Mutations at the interface of an antibody Fv with NapD

A strand tyrosine of NapD, a chaperone from Gammaproteobacteria, lay where both chains of the starting antibody Fv met the target. Heavy-chain side chains gathered around its ring and a neighbouring hydrophobic patch, while basic light-chain residues faced several target glutamates.

NapD sequence: MPKNEVHISSLIVHCQPEQLQTVTAQISDIDGAEVYGDSPEGKLIVVLETATHGFITDTIDVINNLPHVLNTVMVYHQIEPEEIYTEHTELEPNTGNQQSQVEGEV

Starting Fv: VH: EVQLVQSGAEVKKPGESLKISCKGSGYDSTNVFIAWVRQMPGKGLEWMGMIHPEESIYRYSPSFQGQVTISADKSITTAYLQWSSLKASDTAMYYCARFDLGYGFAVDYWGQGTLVTVSS VL: DIVMTQTPLSSPVTLGQPASISCRSSQSLLDSRGKRRLSWLQQRPGQPPRLLIYKASNLFSGVPDRFSGSGAGTDFTLKISRVEAEDVGVYYCMQNLGGLFTFGGGTKVEIK

Here is the predicted structure of the unmutated complex.
Amino acid sequence: MPKNEVHISSLIVHCQPEQLQTVTAQISDIDGAEVYGDSPEGKLIVVLETATHGFITDTIDVINNLPHVLNTVMVYHQIEPEEIYTEHTELEPNTGNQQSQVEGEV
Amino acid sequence: EVQLVQSGAEVKKPGESLKISCKGSGYDSTNVFIAWVRQMPGKGLEWMGMIHPEESIYRYSPSFQGQVTISADKSITTAYLQWSSLKASDTAMYYCARFDLGYGFAVDYWGQGTLVTVSS
Amino acid sequence: DIVMTQTPLSSPVTLGQPASISCRSSQSLLDSRGKRRLSWLQQRPGQPPRLLIYKASNLFSGVPDRFSGSGAGTDFTLKISRVEAEDVGVYYCMQNLGGLFTFGGGTKVEIK
Repeated sequence: MPKNEVHISSLIVHCQPEQLQTVTAQISDIDGAEVYGDSPEGKLIVVLETATHGFITDTIDVINNLPHVLNTVMVYHQIEPEEIYTEHTELEPNTGNQQSQVEGEV
Repeated sequence: EVQLVQSGAEVKKPGESLKISCKGSGYDSTNVFIAWVRQMPGKGLEWMGMIHPEESIYRYSPSFQGQVTISADKSITTAYLQWSSLKASDTAMYYCARFDLGYGFAVDYWGQGTLVTVSS
Repeated sequence: DIVMTQTPLSSPVTLGQPASISCRSSQSLLDSRGKRRLSWLQQRPGQPPRLLIYKASNLFSGVPDRFSGSGAGTDFTLKISRVEAEDVGVYYCMQNLGGLFTFGGGTKVEIK
């Protein structure tokens, strides 16, 4: 398996509707996961970006074990080439405190 | 090829209802949202909300929550924007756009726009 | 709510000269996966917007390479290396962090 691939998966997470905000917050704390909306019936769409297929299943297991989550179904999976990070340094003016940049260029 | 085709221009009176459409083709609809964007005459762009047409999972901008209804019919890959009672201030150009959840994370393809004119 | 501030409001440019447009966000646009959630759109007169740049610096398919994007954190720049007549229009930055979108106010590029 080339080290330059990523797995992008979309999940439908079904939870108790009154707990949508709570479940959204818990999923948002999972590395590589983002929540993109919900429905009144308690469905959430979650996008995962992971390094391997095994991390997808591990993450689904974590989500399924969250309180108030009823089930999780993967509805989309794509393997993409990982973006080649650039060695080209994007020079920024020296303006002092650079620590507010969480990720440097490159 | 990805296409978003919107319904035609509308001329309406205040108090009337309206439902405009955005039909998508040329892509896998299971991993995209269709977003609605308003542009009032001479003004910038405003995100109104979006819908995942396959699952009818949606999100509204707080500014538009309760002001419009966003819906979809997955059988024809179409998203809708609907008003129950139009106001003159709803006069604007309305765009739909595709938000790709995949690798791009981008609003990449746009419809041609639907001009809505609300006047007495 | 992430506020996006663009400068300048208007950028009159001589044909063949560079243009530079700035966008500042009220908070970092870096997501938890290390992606910069900033896009640049172009709206030519009478046309819908179109995507130029996504993830701060990635050129969208079919966009000429005279367009480039850069920046990190809260400060982002769109550059046009040599402005052509077809580049007239309004340019918007847009953030999509957290699945809520906000746009900058726009920068009008025009030929003087």

Residues are numbered sequentially along each chain, not by an antibody scheme. All structures and effects described here were computed predictions, and none was tested experimentally. The starting Fv served as the reference until a design outranked it.

Binding-wise, the design with heavy-chain Glu55Asn + light-chain Lys35Glu was predicted to be essentially unchanged. In CDR-H2, Glu55 had formed a salt bridge and a backbone hydrogen bond with target Lys43, which asparagine only grazed. In CDR-L1, a salt bridge to target Glu49 became a pairing of like charges, and the pose shifted. The contacts did not explain why these losses were tolerated, and neither mutation was kept.

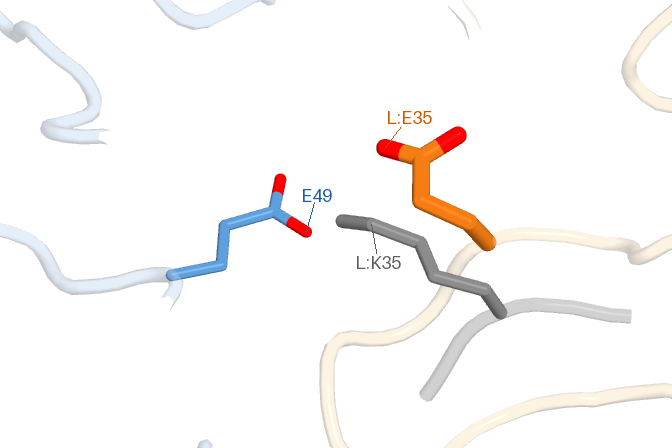
Light-chain Lys35Glu near target Glu49, with the old side chain gray, the new one orange and the target residue blue. The close-ups each come from a single predicted structure, whose polar contacts are dashed; some don't hold up in repeat predictions, and the text doesn't count them.

In terms of binding NapD, heavy-chain Asn31Leu made the Fv inferior to the reference in the prediction. This CDR-H1 residue still lay against target Tyr76 but lost its hydrogen bond to target Ser10. A branched nonpolar side chain may have suited this partly polar spot poorly, and it was dropped.

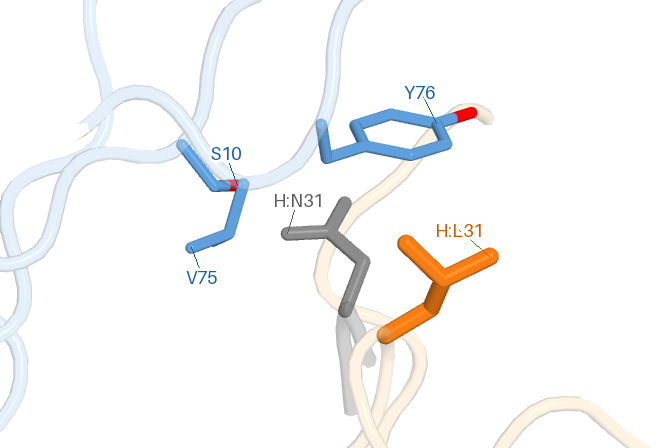
Heavy-chain Asn31Leu with target Ser10, Val75 and Tyr76.

As a variant of the reference, heavy-chain Asp100Arg + Tyr103Phe was a stronger predicted binder. In CDR-H3, position 100 made no steady target contact before or after. Tyr103 had rested on target Glu80, whereas phenylalanine lay against target Tyr76 and Gln78 and formed a backbone hydrogen bond with Glu80. Heavy-chain Phe105 also reached the central tyrosine, target Tyr36. Removing the hydroxyl may have reseated the loop, and arginine may have complemented the acidic target, but their effects were not separated. This design became the reference.

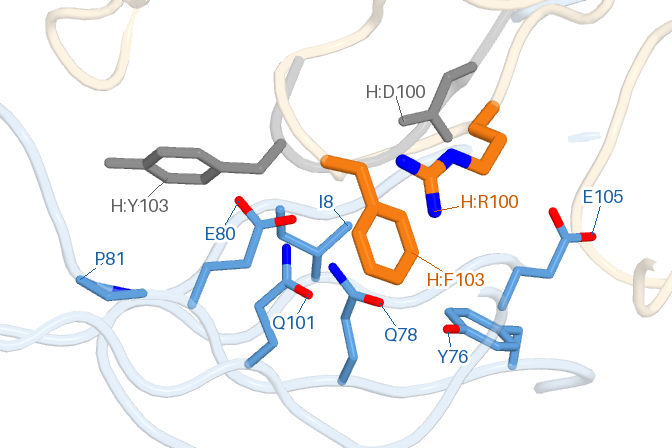
Heavy-chain Asp100Arg + Tyr103Phe with target Ile8, Tyr76, Gln78 and Glu80.

Modelled binding under light-chain Arg36Trp was roughly preserved. The CDR-L1 arginine had leaned on target Tyr85, while tryptophan found no steady partner in the shifted pose. Light-chain Ala72 also left Tyr85, suggesting that this contact was dispensable. The reference was retained.

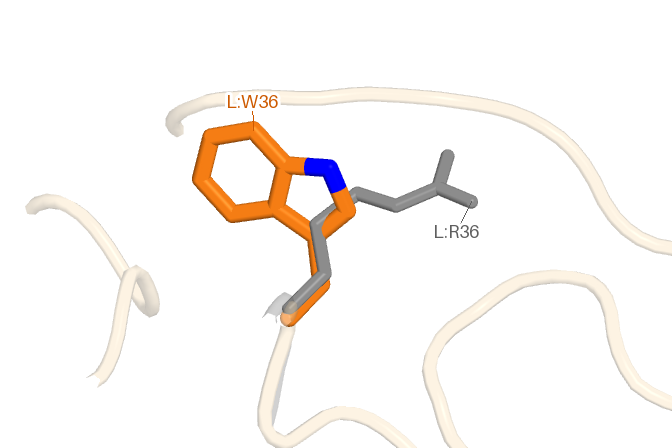
Light-chain Arg36Trp, with the old binder laid onto the new pose.

The heavy-chain Arg59Trp + Leu101Met design was severely impaired in predicted binding. In CDR-H2, Arg59 had hydrogen-bonded to the backbone of target Val35 and touched target Tyr36 and Gly37; tryptophan kept only Gly37. In CDR-H3, Leu101 had covered target Tyr36, Ile45 and Val47; methionine kept only Val47. Both positions thus withdrew from the central tyrosine as the pose moved, a plausible cause of the decline, and the pair was discarded.

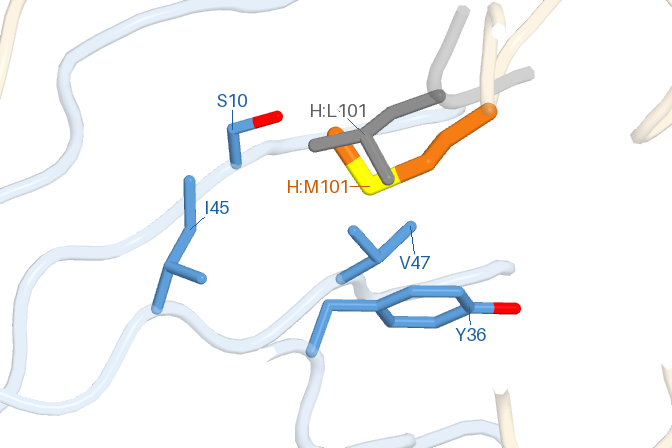
Heavy-chain Leu101Met with target Tyr36, Ile45 and Val47.

Heavy-chain Tyr27His + Asn31His + Ile57Ala left the Fv about on par with the reference in computed binding. Position 27 remained without a steady contact, and His31 kept target Tyr76 but lost the bond to target Ser10. In CDR-H2, Ile57 had fitted against target Gly37, Asp38, Lys43 and Ile45, and alanine still reached Asp38 and Ile45. New contacts in the shifted pose, including heavy-chain Leu101 with target Tyr76, may have compensated. None of the mutations was carried forward.

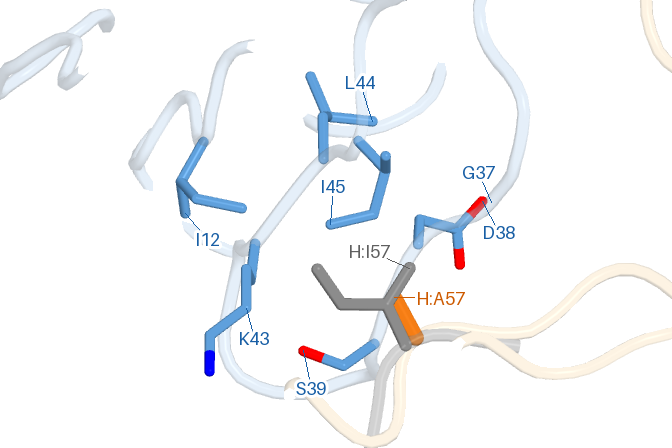
Heavy-chain Ile57Ala with target Gly37, Asp38, Lys43 and Ile45.

Relative to the reference, heavy-chain Phe99Asp was predicted to be a weaker binder. The CDR-H3 phenylalanine had packed against target Tyr36, which aspartate scarcely reached. The pose shifted, and heavy-chain Phe105 lost target Tyr36 and Val47. A short, charged side chain was probably a poor substitute for an aromatic ring beside this hydrophobic patch, and phenylalanine stayed.

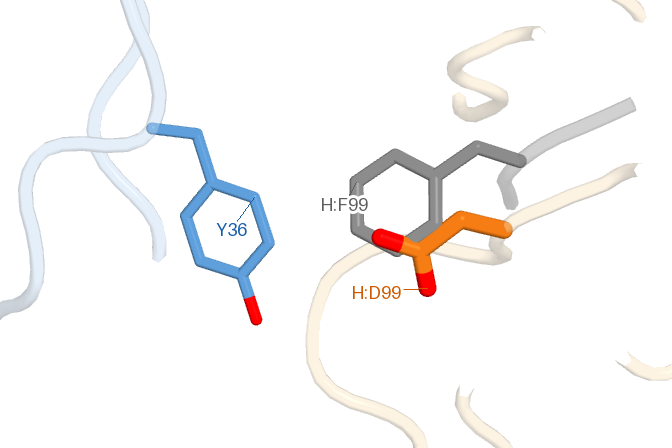
Heavy-chain Phe99Asp beside target Tyr36.

Predicted binding under heavy-chain Glu55Leu + Arg100Tyr + light-chain Arg36Ile was greatly impaired. Leu55 stayed on target Ile12 but lost both polar links to target Lys43. Tyr100 gained hydrogen bonds to target Tyr76 and Gln78, while Ile36 lost target Tyr85. Because the Lys43 and Tyr85 contacts had each been lost earlier without penalty, the decline could not be assigned to either alone. The reference stood.

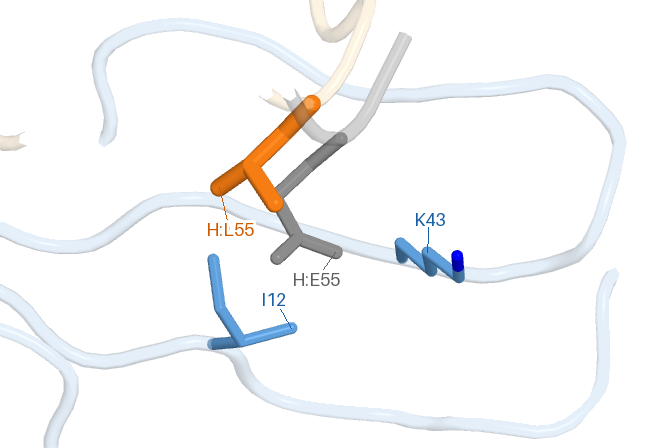
Heavy-chain Glu55Leu with target Ile12 and Lys43.

Binding-wise, heavy-chain Asp28Lys + Phe103Tyr + light-chain Gly99Val was computed to be impaired. Lys28 only brushed target Glu105, and Val99 in CDR-L3 lost glycine's marginal contact with target Tyr36. The restored Tyr103 gave up target Tyr76 and Gln78 and the backbone hydrogen bond to target Glu80, while heavy-chain Met50 and Arg59 slipped off Tyr36. This was consistent with tyrosine fitting position 103 less well, although it did not isolate that effect. The design was set aside.

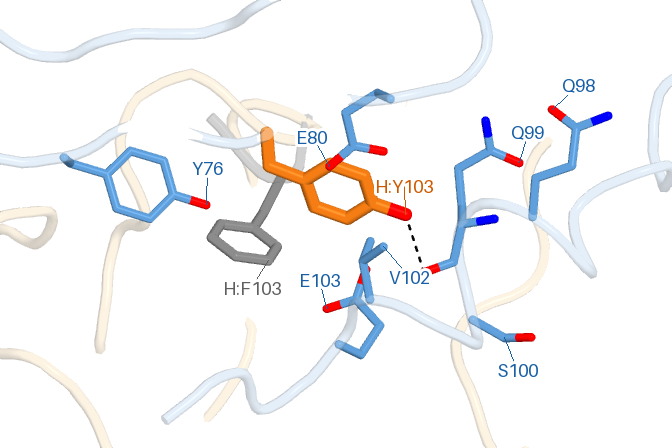
Heavy-chain Phe103Tyr with target Tyr76, Glu80 and Val102.

In terms of modelled binding, heavy-chain Ile57Lys made the Fv far inferior to the reference. Lysine kept the isoleucine's neighbours and added target Ser39, but the pose moved and heavy-chain Glu55 lost its salt bridge and hydrogen bond to target Lys43. A long cationic side chain probably fitted poorly between that lysine and the nonpolar target Ile45. Isoleucine was retained.

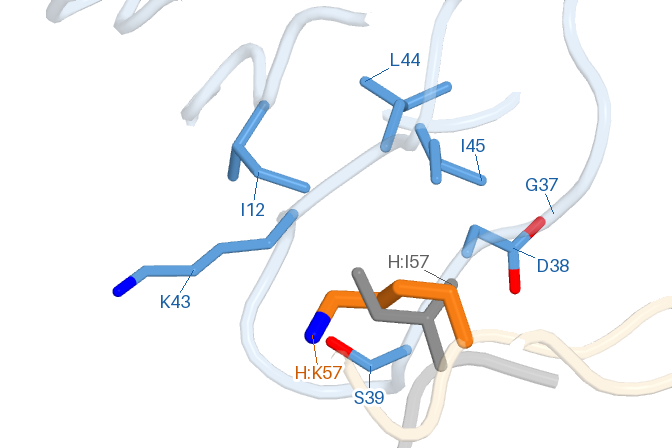
Heavy-chain Ile57Lys with target Asp38, Ser39, Lys43 and Ile45.

As a variant of the reference, heavy-chain Tyr27Gln + Asp28Tyr + Ile57His was a much weaker predicted binder. Neither CDR-H1 position held a steady target contact before or after. His57 left target Gly37 and reached target Ile12 and Leu44, and heavy-chain Glu55 again parted from target Lys43. Together with the alanine and lysine designs, this suggested that position 57 tolerated shrinkage better than polar bulk, although histidine was not tried alone. The mutations were dropped.

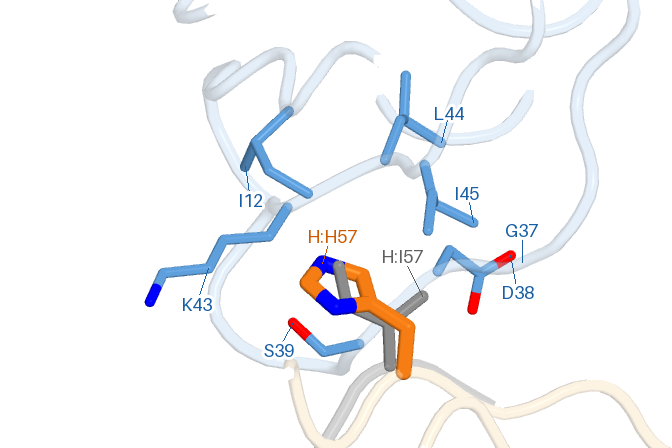
Heavy-chain Ile57His with target Ile12, Asp38, Lys43, Leu44 and Ile45.

Binding to NapD under heavy-chain Asp28Arg + Gly102Leu was predicted to be impaired. Arg28 made no lasting target contact. In CDR-H3, Gly102 had only skimmed target Ile8 and Glu80, whereas leucine settled against target Ile8 and Tyr76. The added packing did not account for the result; the loop may have depended on glycine's backbone freedom. Neither mutation was kept.

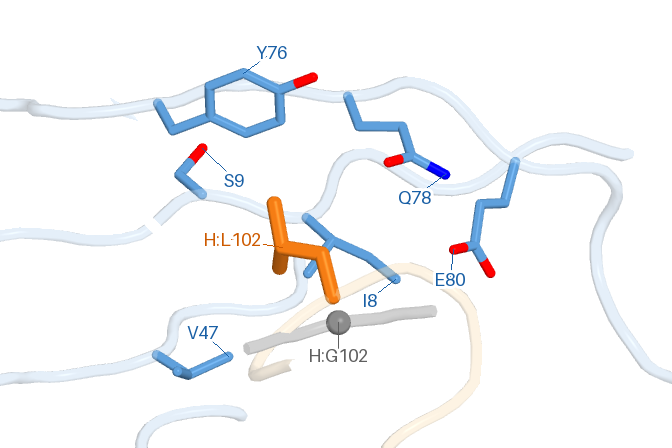
Heavy-chain Gly102Leu with target Ile8, Tyr76 and Glu80.

The light-chain Arg33Tyr design was about unchanged in computed binding. The CDR-L1 arginine had touched target Glu49 and formed a salt bridge with target Glu82. In a shifted pose, tyrosine lay across target Gly32, Glu34, Val47 and Glu49 and hydrogen-bonded to the backbones of Glu34 and Val47. These gains apparently only balanced the lost charge pair, and arginine remained.

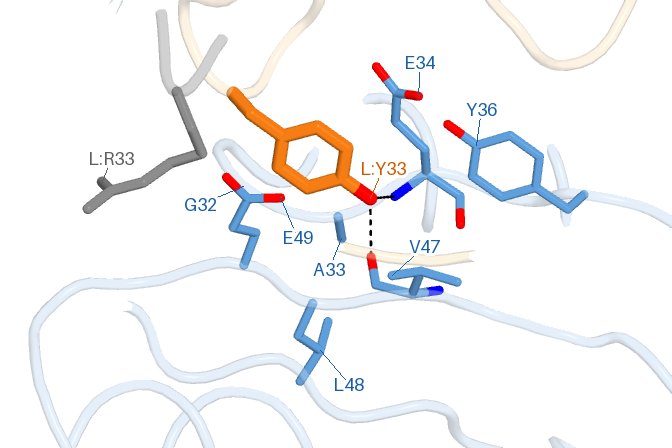
Light-chain Arg33Tyr with target Gly32, Glu34, Val47 and Glu49.

Heavy-chain Tyr58Thr made the Fv superior to the reference in predicted binding. This CDR-H2 residue kept its backbone-to-backbone hydrogen bond with target Asp38 but lost the ring's contact with target Pro40, and heavy-chain Phe105 left target Tyr36. No new contact explained the gain, though the strand preference of threonine may have steadied the backbone pairing. This design became the reference.

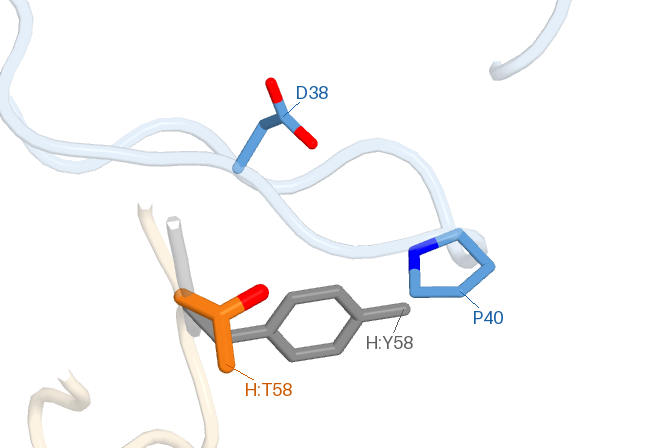
Heavy-chain Tyr58Thr with target Asp38 and Pro40.

Relative to that reference, heavy-chain Asn31Gly + Arg59Ser + Phe103Asn was modelled as a stronger binder. Gly31 gave up a hydrogen bond and most of its contact with target Tyr76, which instead bonded to the backbone of heavy-chain Gly102. Ser59 hydrogen-bonded to the backbone of target Tyr36, replacing arginine's packing there and its bond to target Val35. Asn103 turned packing against target Gln78 into a hydrogen bond and kept the backbone bond to target Glu80. Smaller side chains may have allowed a closer polar fit, but no single mutation could be credited. All three were kept.

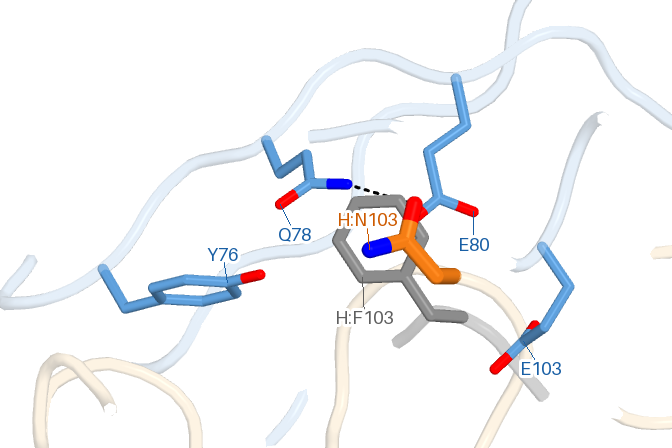
Heavy-chain Phe103Asn with target Tyr76, Gln78 and Glu80.

The best design overall carried heavy-chain Asn31Gly + Tyr58Thr + Arg59Ser + Asp100Arg + Tyr103Asn with the starting light chain. It ranked far above the starting Fv in predicted binding, and its interface was modelled with confidence.

Final Fv: VH: EVQLVQSGAEVKKPGESLKISCKGSGYDSTGVFIAWVRQMPGKGLEWMGMIHPEESITSYSPSFQGQVTISADKSITTAYLQWSSLKASDTAMYYCARFRLGNGFAVDYWGQGTLVTVSS VL: DIVMTQTPLSSPVTLGQPASISCRSSQSLLDSRGKRRLSWLQQRPGQPPRLLIYKASNLFSGVPDRFSGSGAGTDFTLKISRVEAEDVGVYYCMQNLGGLFTFGGGTKVEIK

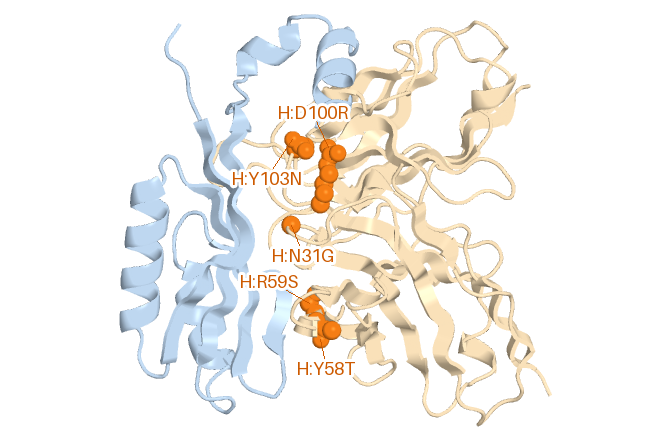
The whole final complex, with NapD pale blue, the Fv pale orange and side chains that differ from the start as orange spheres.

Overall, the predictions favored hydrophobic cover over target Tyr36, Ile45 and Val47, supplied by heavy-chain Phe33, Ile57, Phe99 and Leu101. Around this core they favored small polar residues, with heavy-chain Thr58 and Ser59 bonding to the target backbone and Asn103 to target Gln78 and Glu80, alongside glycines at heavy-chain positions 31 and 102. Of the retained mutations, only Tyr58Thr was assessed alone. Basic residues met the acidic periphery, including heavy-chain Arg100 at target Glu103 and light-chain Arg37 at target Glu34 and Glu49, although some salt bridges appeared replaceable. In the heavy chain, the predictions disfavored long or bulky polar residues at position 57, aspartate at 99 and leucine at 31. Less certainly, because they came with other mutations, heavy-chain Leu55, Trp59, Tyr100, Met101, Leu102 and Tyr103 were also disfavored.